Biochemist: A tyrosine sits beside a proline in a loop of our target, a plasmid stabilization system protein from Planctomycetia. The binder is a nanobody, numbered sequentially along its chain.

The target sequence is MPNSICIRPRARLDIVELAVFLGERNAELADRFLNACESTFQLLADSPGIGGAYPTTDQRLENLSVFRVSGFPNHVLFYYRRPQEIEIVRVLHGARDIDFILPET

The starting nanobody is EVQLVESGGGLVQAGGSLRLSCAASGSTSNLLRTGWYRQAPGKQRVVVASIGALGSTEYSNSVKGRFTISRDNAKNTVYLQMNSLKPEDTAVYYCWLLKMSGVKYWGQGTQVTVSS

Predicted complex (target, then binder):
Amino acid sequence: MPNSICIRPRARLDIVELAVFLGERNAELADRFLNACESTFQLLADSPGIGGAYPTTDQRLENLSVFRVSGFPNHVLFYYRRPQEIEIVRVLHGARDIDFILPET
Amino acid sequence: EVQLVESGGGLVQAGGSLRLSCAASGSTSNLLRTGWYRQAPGKQRVVVASIGALGSTEYSNSVKGRFTISRDNAKNTVYLQMNSLKPEDTAVYYCWLLKMSGVKYWGQGTQVTVSS
């Protein structure tokens, strides 16, 4: 059975905000980012283990995995591997304060 | 490609201190988090301490208040200051580095032995 993709509401907002920010510079860049997100989600659904485990002592982040958005090396994708599902938790730019944002999700 | 080299391990009496260093060579761009884990004989590796790209720190409960992690960005080096060492701290300590891509690197480890 192929894995499904579940995107948390906050992650959907992340993607929209990032696409809007990128589009202010170049409308084609926003489209490329959205396509890259979709491609990356499908890649993770096909190969859930290609991300790296996020090492942490915080139980709220237990088993969290990390991968980059394809073609956007500064855009970090956080996800969980669930039974027959990939749960996308957040999509963040690396310049964001990731250390303080992740615990609140 | 990143290479990590640990140093500063050794033999120390209980109550003593050691400072571990982990020098990174190669590109450390897109760093997400870096830190230390340890593996005692017959036990699983556990995260000891870590520091994020923007300076946030985490510690395991067993080392809080005794260990301090810090990073010198100019030298691409992360440090673990270990005070009030106990025999239970005896382990091989491994430095690790996680990039935003999800790629992790770790070193060969450095032995810390705390005698009673």

How do they meet?

Structural biologist: These structures and binding effects are computed, so however plausible, they remain unmeasured. That tyrosine, target Tyr54, lies against binder Leu32, Arg33 and Leu98, while binder Val47 and Trp96 cover the neighboring Pro55. The nanobody's CDR2 loop reaches target Thr56 and Thr57 and the stretch from Arg96 to Phe100.

Biochemist: What does Arg33Met do in CDR1?

Structural biologist: Predicted binding is greatly reduced. The arginine rests on target Tyr54 and forms a salt bridge with target Asp99. Methionine offers a long, flexible chain but no charge, so the missing bridge is the likely cause. The mutant cannot be placed reliably, which leaves its own contacts unknown.

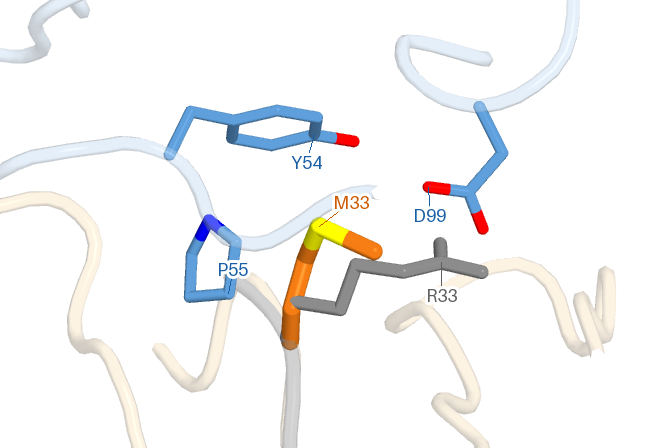
Arg33Met overlaid on the earlier pose near Tyr54, Pro55 and Asp99, with the old side chain gray, the new one orange and target residues blue. Only one of the repeated predictions is pictured each time, with dashes for its possible hydrogen bonds; the description keeps to bonds found in a majority of the models.

Biochemist: And Arg33Leu + Gly52Pro + Lys104Ser?

Structural biologist: This mutant underperforms badly in silico, with no dependable pose. Leucine also forfeits the bridge to target Asp99. Proline stiffens CDR2 where glycine grazed that aspartate, and serine removes a CDR3 lysine lying lightly against target Ala53 and Pro55. Their effects can't be separated.

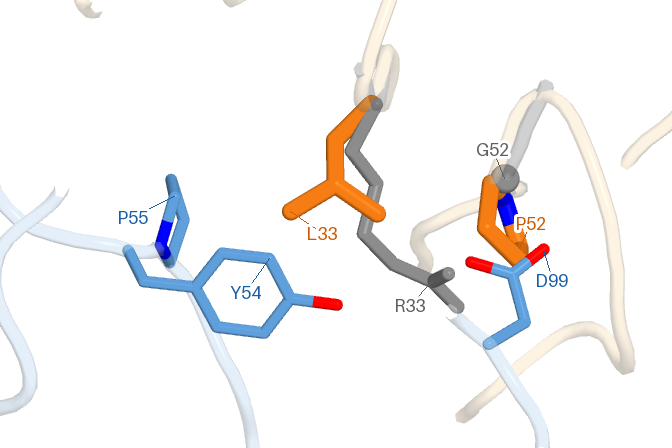
Arg33Leu and Gly52Pro overlaid on the earlier pose, with target Tyr54, Pro55 and Asp99.

Biochemist: What about Gly52Lys alone?

Structural biologist: The modelled interaction gets much weaker, and the binding mode becomes uncertain. A positive charge near target Asp99 sounds attractive, but there may be no room for a long side chain, or CDR2 may need glycine's backbone freedom.

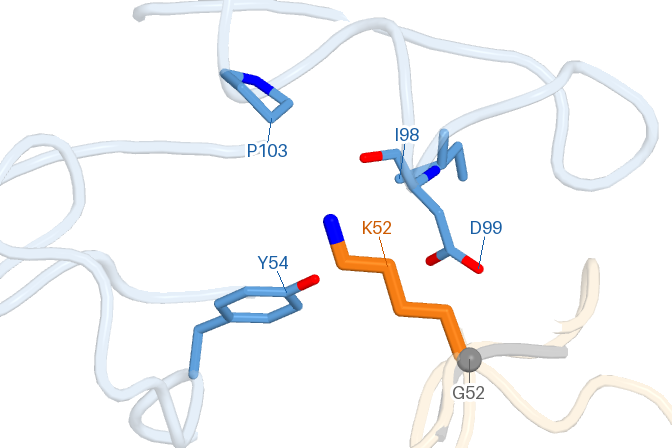
Gly52Lys superimposed on the earlier pose, with target Tyr54, Ile98 and Asp99.

Biochemist: How does Glu58Asn fare, also in CDR2?

Structural biologist: It is expected to be a far weaker binder. The glutamate packs on target Thr56 and hydrogen-bonds to it and to the Thr57 backbone. Asparagine would remove the repulsion from nearby target Asp58, but being shorter and neutral, it probably can't reproduce those bonds. No clear pose emerges to check that.

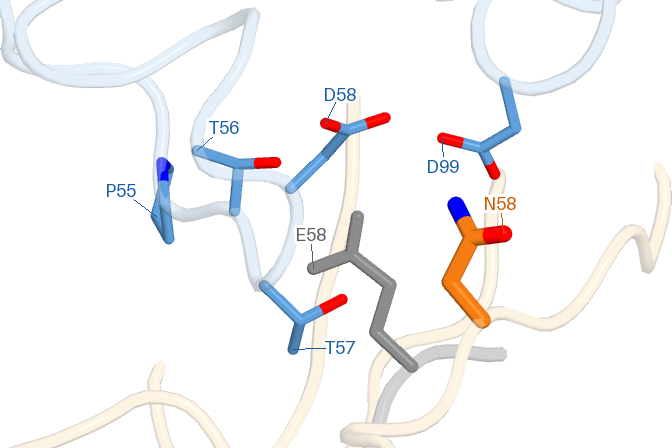
Glu58Asn near target Thr56, Thr57 and Asp58.

Biochemist: And Ser56Pro, in the same loop?

Structural biologist: It is predicted to destabilize the complex severely, leaving its arrangement unresolved. The serine hydrogen-bonds to target Asp99 and nestles against it and Phe100. Proline has neither a hydroxyl nor a backbone NH to donate, and may also bend the loop.

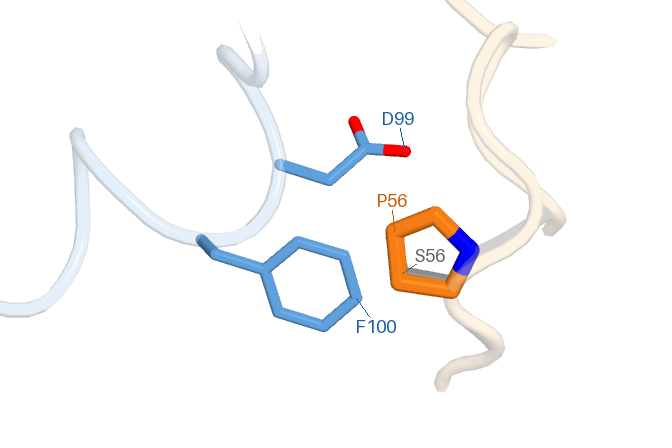
Ser56Pro overlaid on the earlier pose beside target Asp99 and Phe100.

Biochemist: What happens with Asn30Gly in CDR1?

Structural biologist: Predicted binding is sharply reduced, and the docking is unreliable. The asparagine only brushes target Pro73 and Asn74, so its contacts hardly explain so large an effect. Glycine might make CDR1 too flexible.

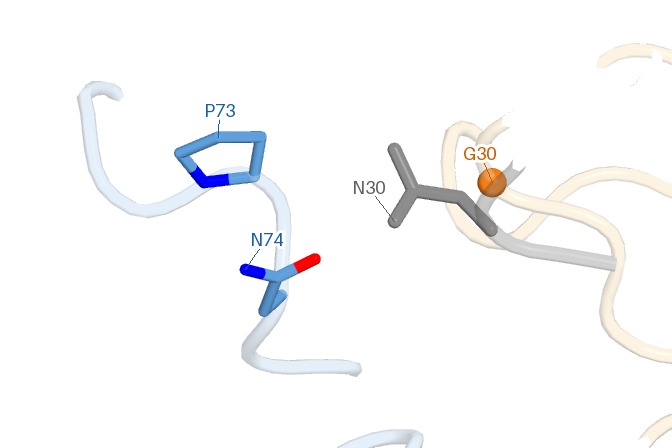
Asn30Gly near target Pro73 and Asn74.

Biochemist: How about Lys99Leu in CDR3?

Structural biologist: It underperforms in silico, plainly but less drastically than the preceding mutants, and its pose is uncertain too. The lysine makes only glancing contact with target Val66. Leucine trades its charge for hydrophobic surface, but the contacts don't show why that matters.

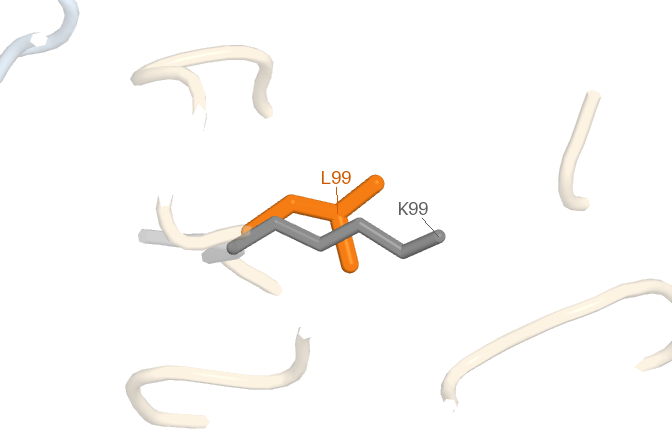
Lys99Leu, with no target residue close enough to be drawn.

Biochemist: What comes of Glu58Leu + Leu98Arg + Lys99Ile?

Structural biologist: The modelled interaction gets far weaker, with no trustworthy placement. Leucine can't make the glutamate's hydrogen bonds to target Thr56 and Thr57, arginine puts a charge where leucine lay on target Tyr54, and binder position 99 again turns hydrophobic. Any of these could contribute.

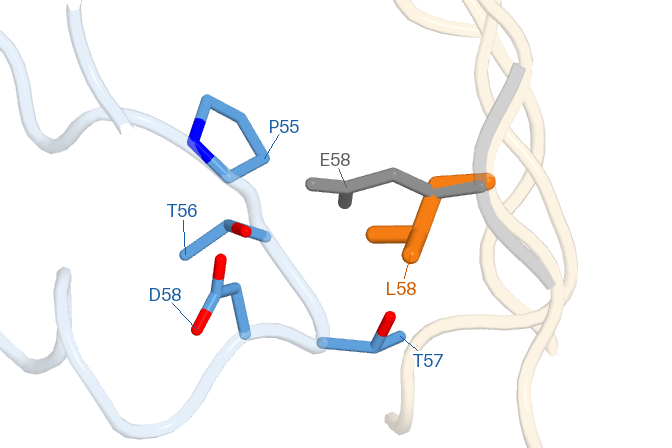
Glu58Leu superimposed on the earlier pose, with target Thr56, Thr57 and Asp58.

Biochemist: And Glu58His by itself?

Structural biologist: A much weaker binder is expected, again without a settled pose. Histidine can hydrogen-bond, but its ring differs from glutamate in shape and charge. Together with the asparagine result, this suggests that target Thr56 and Thr57 need more than just a polar neighbor.

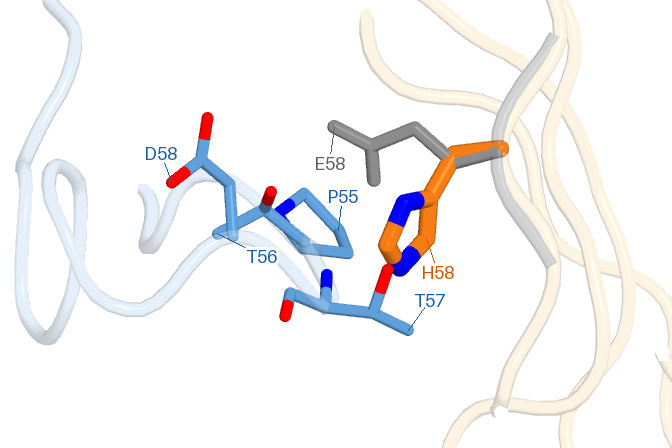
Glu58His overlaid on the earlier pose near target Thr56, Thr57 and Asp58.

Biochemist: What about Gly52Lys + Leu98Gly + Ser101Lys?

Structural biologist: This combination is predicted to destabilize the complex heavily, and its geometry is unclear. Gly52Lys is already costly alone. In addition, glycine at 98 strips away the side chain covering target Tyr54, and lysine at 101 brings positive charge where serine skimmed target Val66, Phe67 and Arg68.

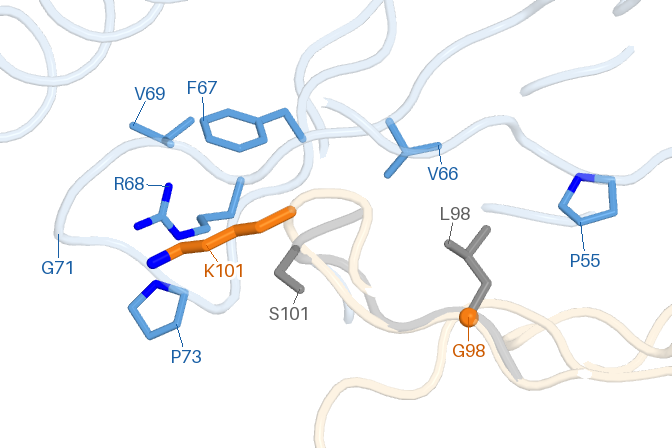
Leu98Gly and Ser101Lys overlaid on the earlier pose, with target Pro55, Val66, Phe67 and Arg68.

Biochemist: How does Arg33Lys + Gly52Glu + Leu98Tyr do?

Structural biologist: In silico it underperforms by a wide margin and yields no credible pose. Lysine preserves the charge facing target Asp99, but glutamate adds bulk and a like charge near that aspartate. Tyrosine brings a ring and a hydroxyl to the leucine's spot on target Tyr54. This mutant alone can't apportion the loss.

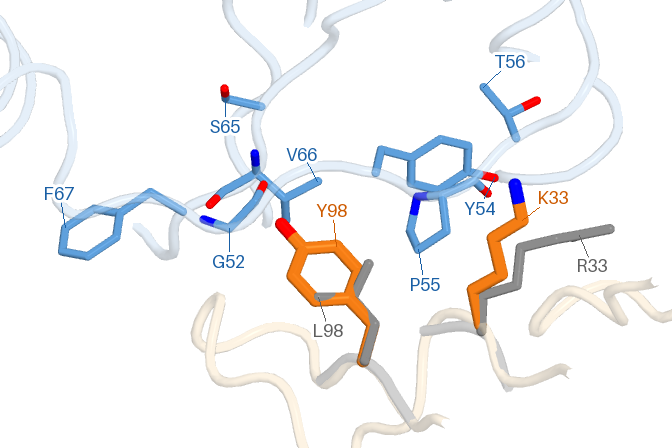
Leu98Tyr and Arg33Lys superimposed on the earlier pose, with target Tyr54, Pro55 and Val66.

Biochemist: And Arg33Lys alone?

Structural biologist: Predicted binding is improved, and this becomes the running best. Lysine keeps the packing on target Tyr54 and the bridge to Asp99, and adds a hydrogen bond to the Pro55 backbone. Its compact charged tip may fit between these partners better than arginine's broad one.

The surroundings shift too. Binder Ser56 gains a hydrogen bond to target Asp97 and stops packing on Asp99, binder Leu32 leaves target Ile98, and binder Glu58 now lies near the like charge of target Asp99. The previous mutant's trouble thus probably comes from Gly52Glu, Leu98Tyr or both.

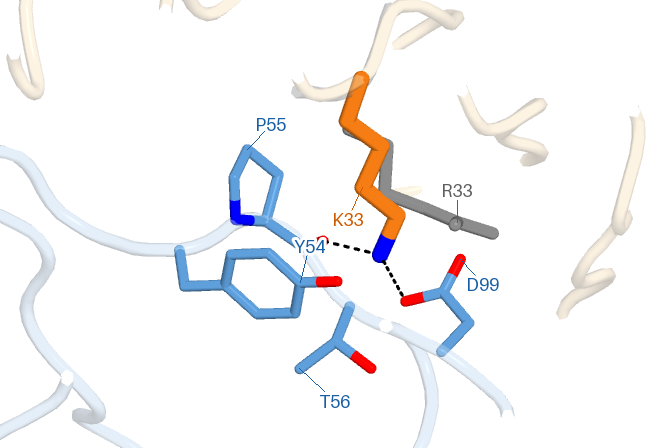
Arg33Lys with target Tyr54, Pro55, Thr56 and Asp99.

Biochemist: From there, what does Lys33Arg + Glu58Lys + Lys104Gln do?

Structural biologist: Against the running best, the modelled interaction gets much weaker and the pose is doubtful. Restoring arginine undoes the last gain, and glutamine neutralizes a lysine at the interface's edge. Lysine at 58 might attract target Asp99, but can't accept hydrogen bonds from target Thr56 and Thr57. That fits the other substitutions at 58, though it isn't isolated here.

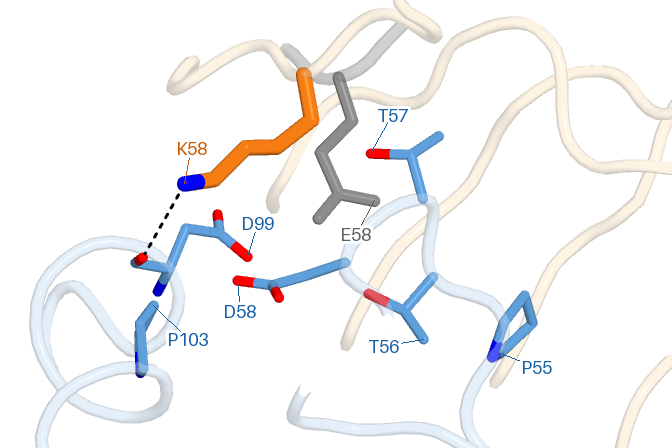
Glu58Lys near target Thr56, Thr57, Asp58 and Asp99.

Biochemist: What about Asn30Tyr + Tyr59His + Leu98Phe?

Structural biologist: It outperforms the running best in silico and takes its place. The leucine packed only on target Tyr54, whereas phenylalanine spreads across target Gly52, Ala53, Tyr54, Pro55 and Val66. Tyrosine at 30 exchanges the asparagine's hydrogen bond to target Asn74, present in the Arg33Lys design, for packing on Pro73 and Asn74.

In CDR2, position 59 loses its backbone hydrogen bond to target Thr57, and the histidine only grazes that residue. Binder Glu58 now packs on Thr57, while binder Leu32 loses target Val66. Broader aromatic packing is a plausible explanation, but no single mutation can be credited.

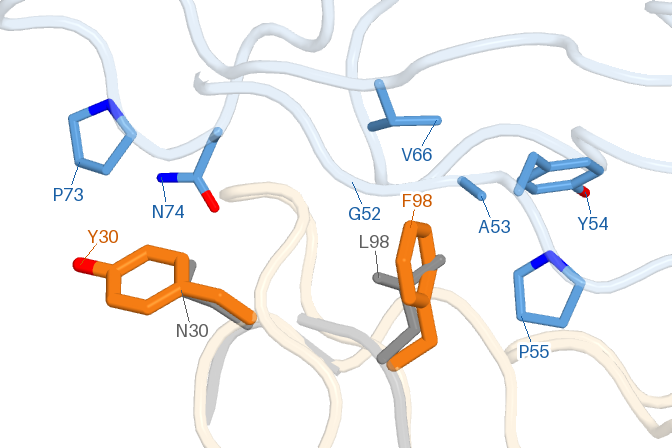
Leu98Phe and Asn30Tyr with target Gly52, Ala53, Tyr54, Pro55, Val66, Pro73 and Asn74.

Biochemist: With those carried forward, how does Gly102Arg in CDR3 fare?

Structural biologist: Predicted binding is drastically reduced, with no well-defined pose. The glycine sits just within reach of target Gly52 and Val66. Arginine may crowd that surface or disturb the turn of CDR3.

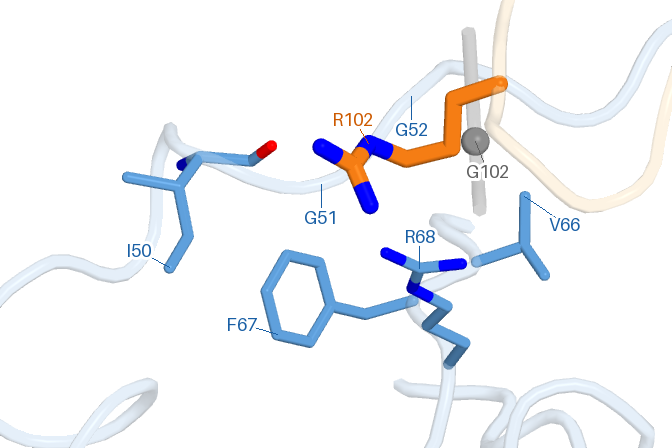
Gly102Arg near target Gly52, Val66 and Arg68.

Biochemist: And Gly102Asp?

Structural biologist: This too is expected to be a far weaker binder, and can't be positioned with confidence. Since opposite charges give the same result, the likelier issue is having a side chain at all so near target Gly52 and Val66, or losing glycine's flexibility.

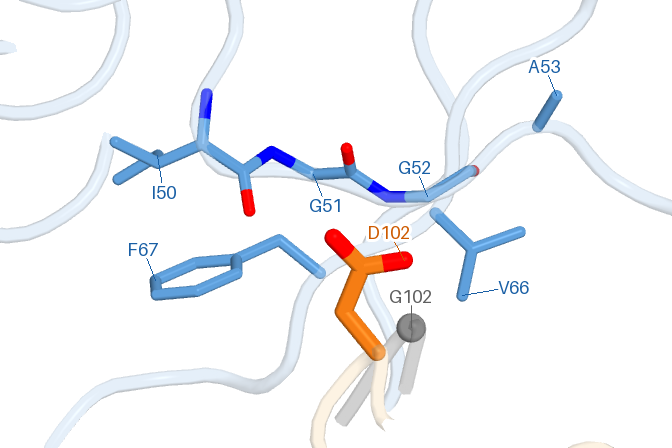
Gly102Asp overlaid on the earlier pose, with target Gly52, Ala53 and Val66.

Biochemist: What does Lys104Ile do?

Structural biologist: It is predicted to stabilize the complex and becomes the running best. The lysine brushed target Ala53 and Pro55, and isoleucine brushes only Pro55, while binder Glu58 gains packing on target Asp99. These small changes don't clearly explain the gain. A branched hydrophobic residue may suit the proline's edge or steady CDR3; serine and glutamine appear here only alongside other mutations, so they offer no fair comparison.

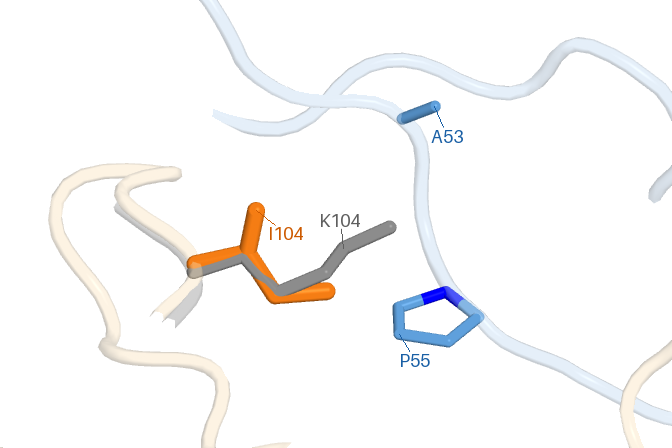
Lys104Ile beside target Ala53 and Pro55.

Biochemist: And Ser101Thr?

Structural biologist: The modelled interaction gets weaker, so serine stays. It lightly touches target Val66, Phe67 and Arg68, whereas threonine packs on Arg68. Closer contact is no guarantee of a gain, and the extra methyl group may nudge CDR3 out of place.

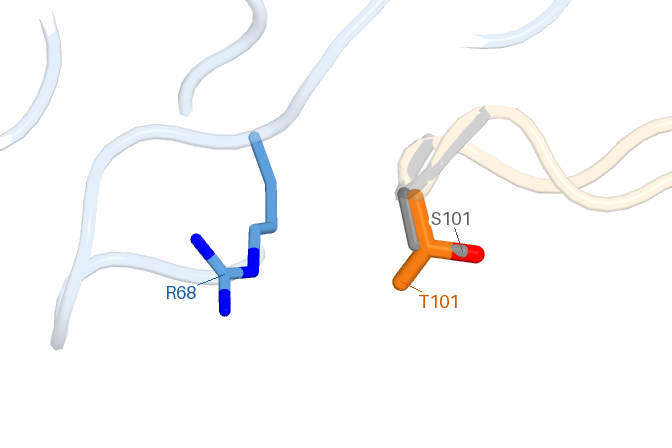
Ser101Thr next to target Arg68.

Biochemist: Which design comes out best overall?

Structural biologist: The one carrying Asn30Tyr + Arg33Lys + Tyr59His + Leu98Phe + Lys104Ile. It is expected to be a much stronger binder than the starting nanobody, and its interface is predicted with confidence.

Its sequence is EVQLVESGGGLVQAGGSLRLSCAASGSTSYLLKTGWYRQAPGKQRVVVASIGALGSTEHSNSVKGRFTISRDNAKNTVYLQMNSLKPEDTAVYYCWLFKMSGVIYWGQGTQVTVSS

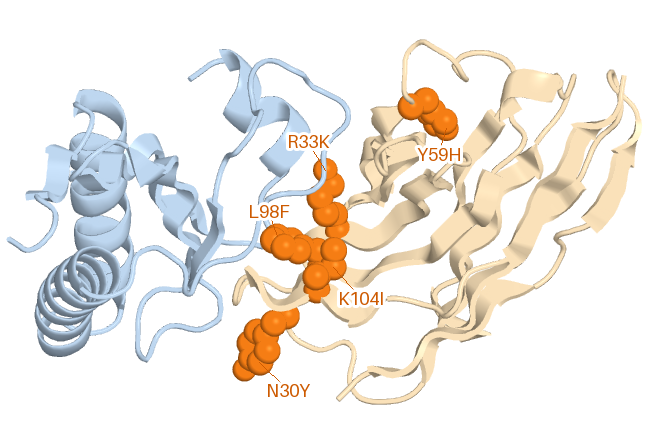
The whole final complex, with the target pale blue, the binder pale orange and side chains that differ from the start as orange spheres.

Biochemist: So what does this target want from a binder?

Structural biologist: The predictions favor hydrophobic cover over target Tyr54 and Pro55, supplied by binder Leu32, Val47, Trp96 and Phe98. At binder position 33 they favor a positive charge, with lysine preferred, reaching both target Asp99 and the Pro55 backbone. They favor glutamate at 58 for hydrogen bonds to target Thr56 and Thr57, despite nearby negative charge, and serine over proline at 56, facing target Asp97.

Around the rim, binder Tyr30 covers target Pro73 and Asn74, and isoleucine is preferred to lysine at 104. Tyr30 and Phe98 are supported only as a group with His59, and binder Leu32, Val47 and Trp96 only by their contacts.

The predictions disfavor a neutral residue at binder position 33, replacing Glu58, putting charged side chains in place of binder Gly52 or Gly102, glycine at 30, leucine at 99 and enlarging Ser101. Several of those positions scarcely touch the target, so light contact doesn't make a residue free to change.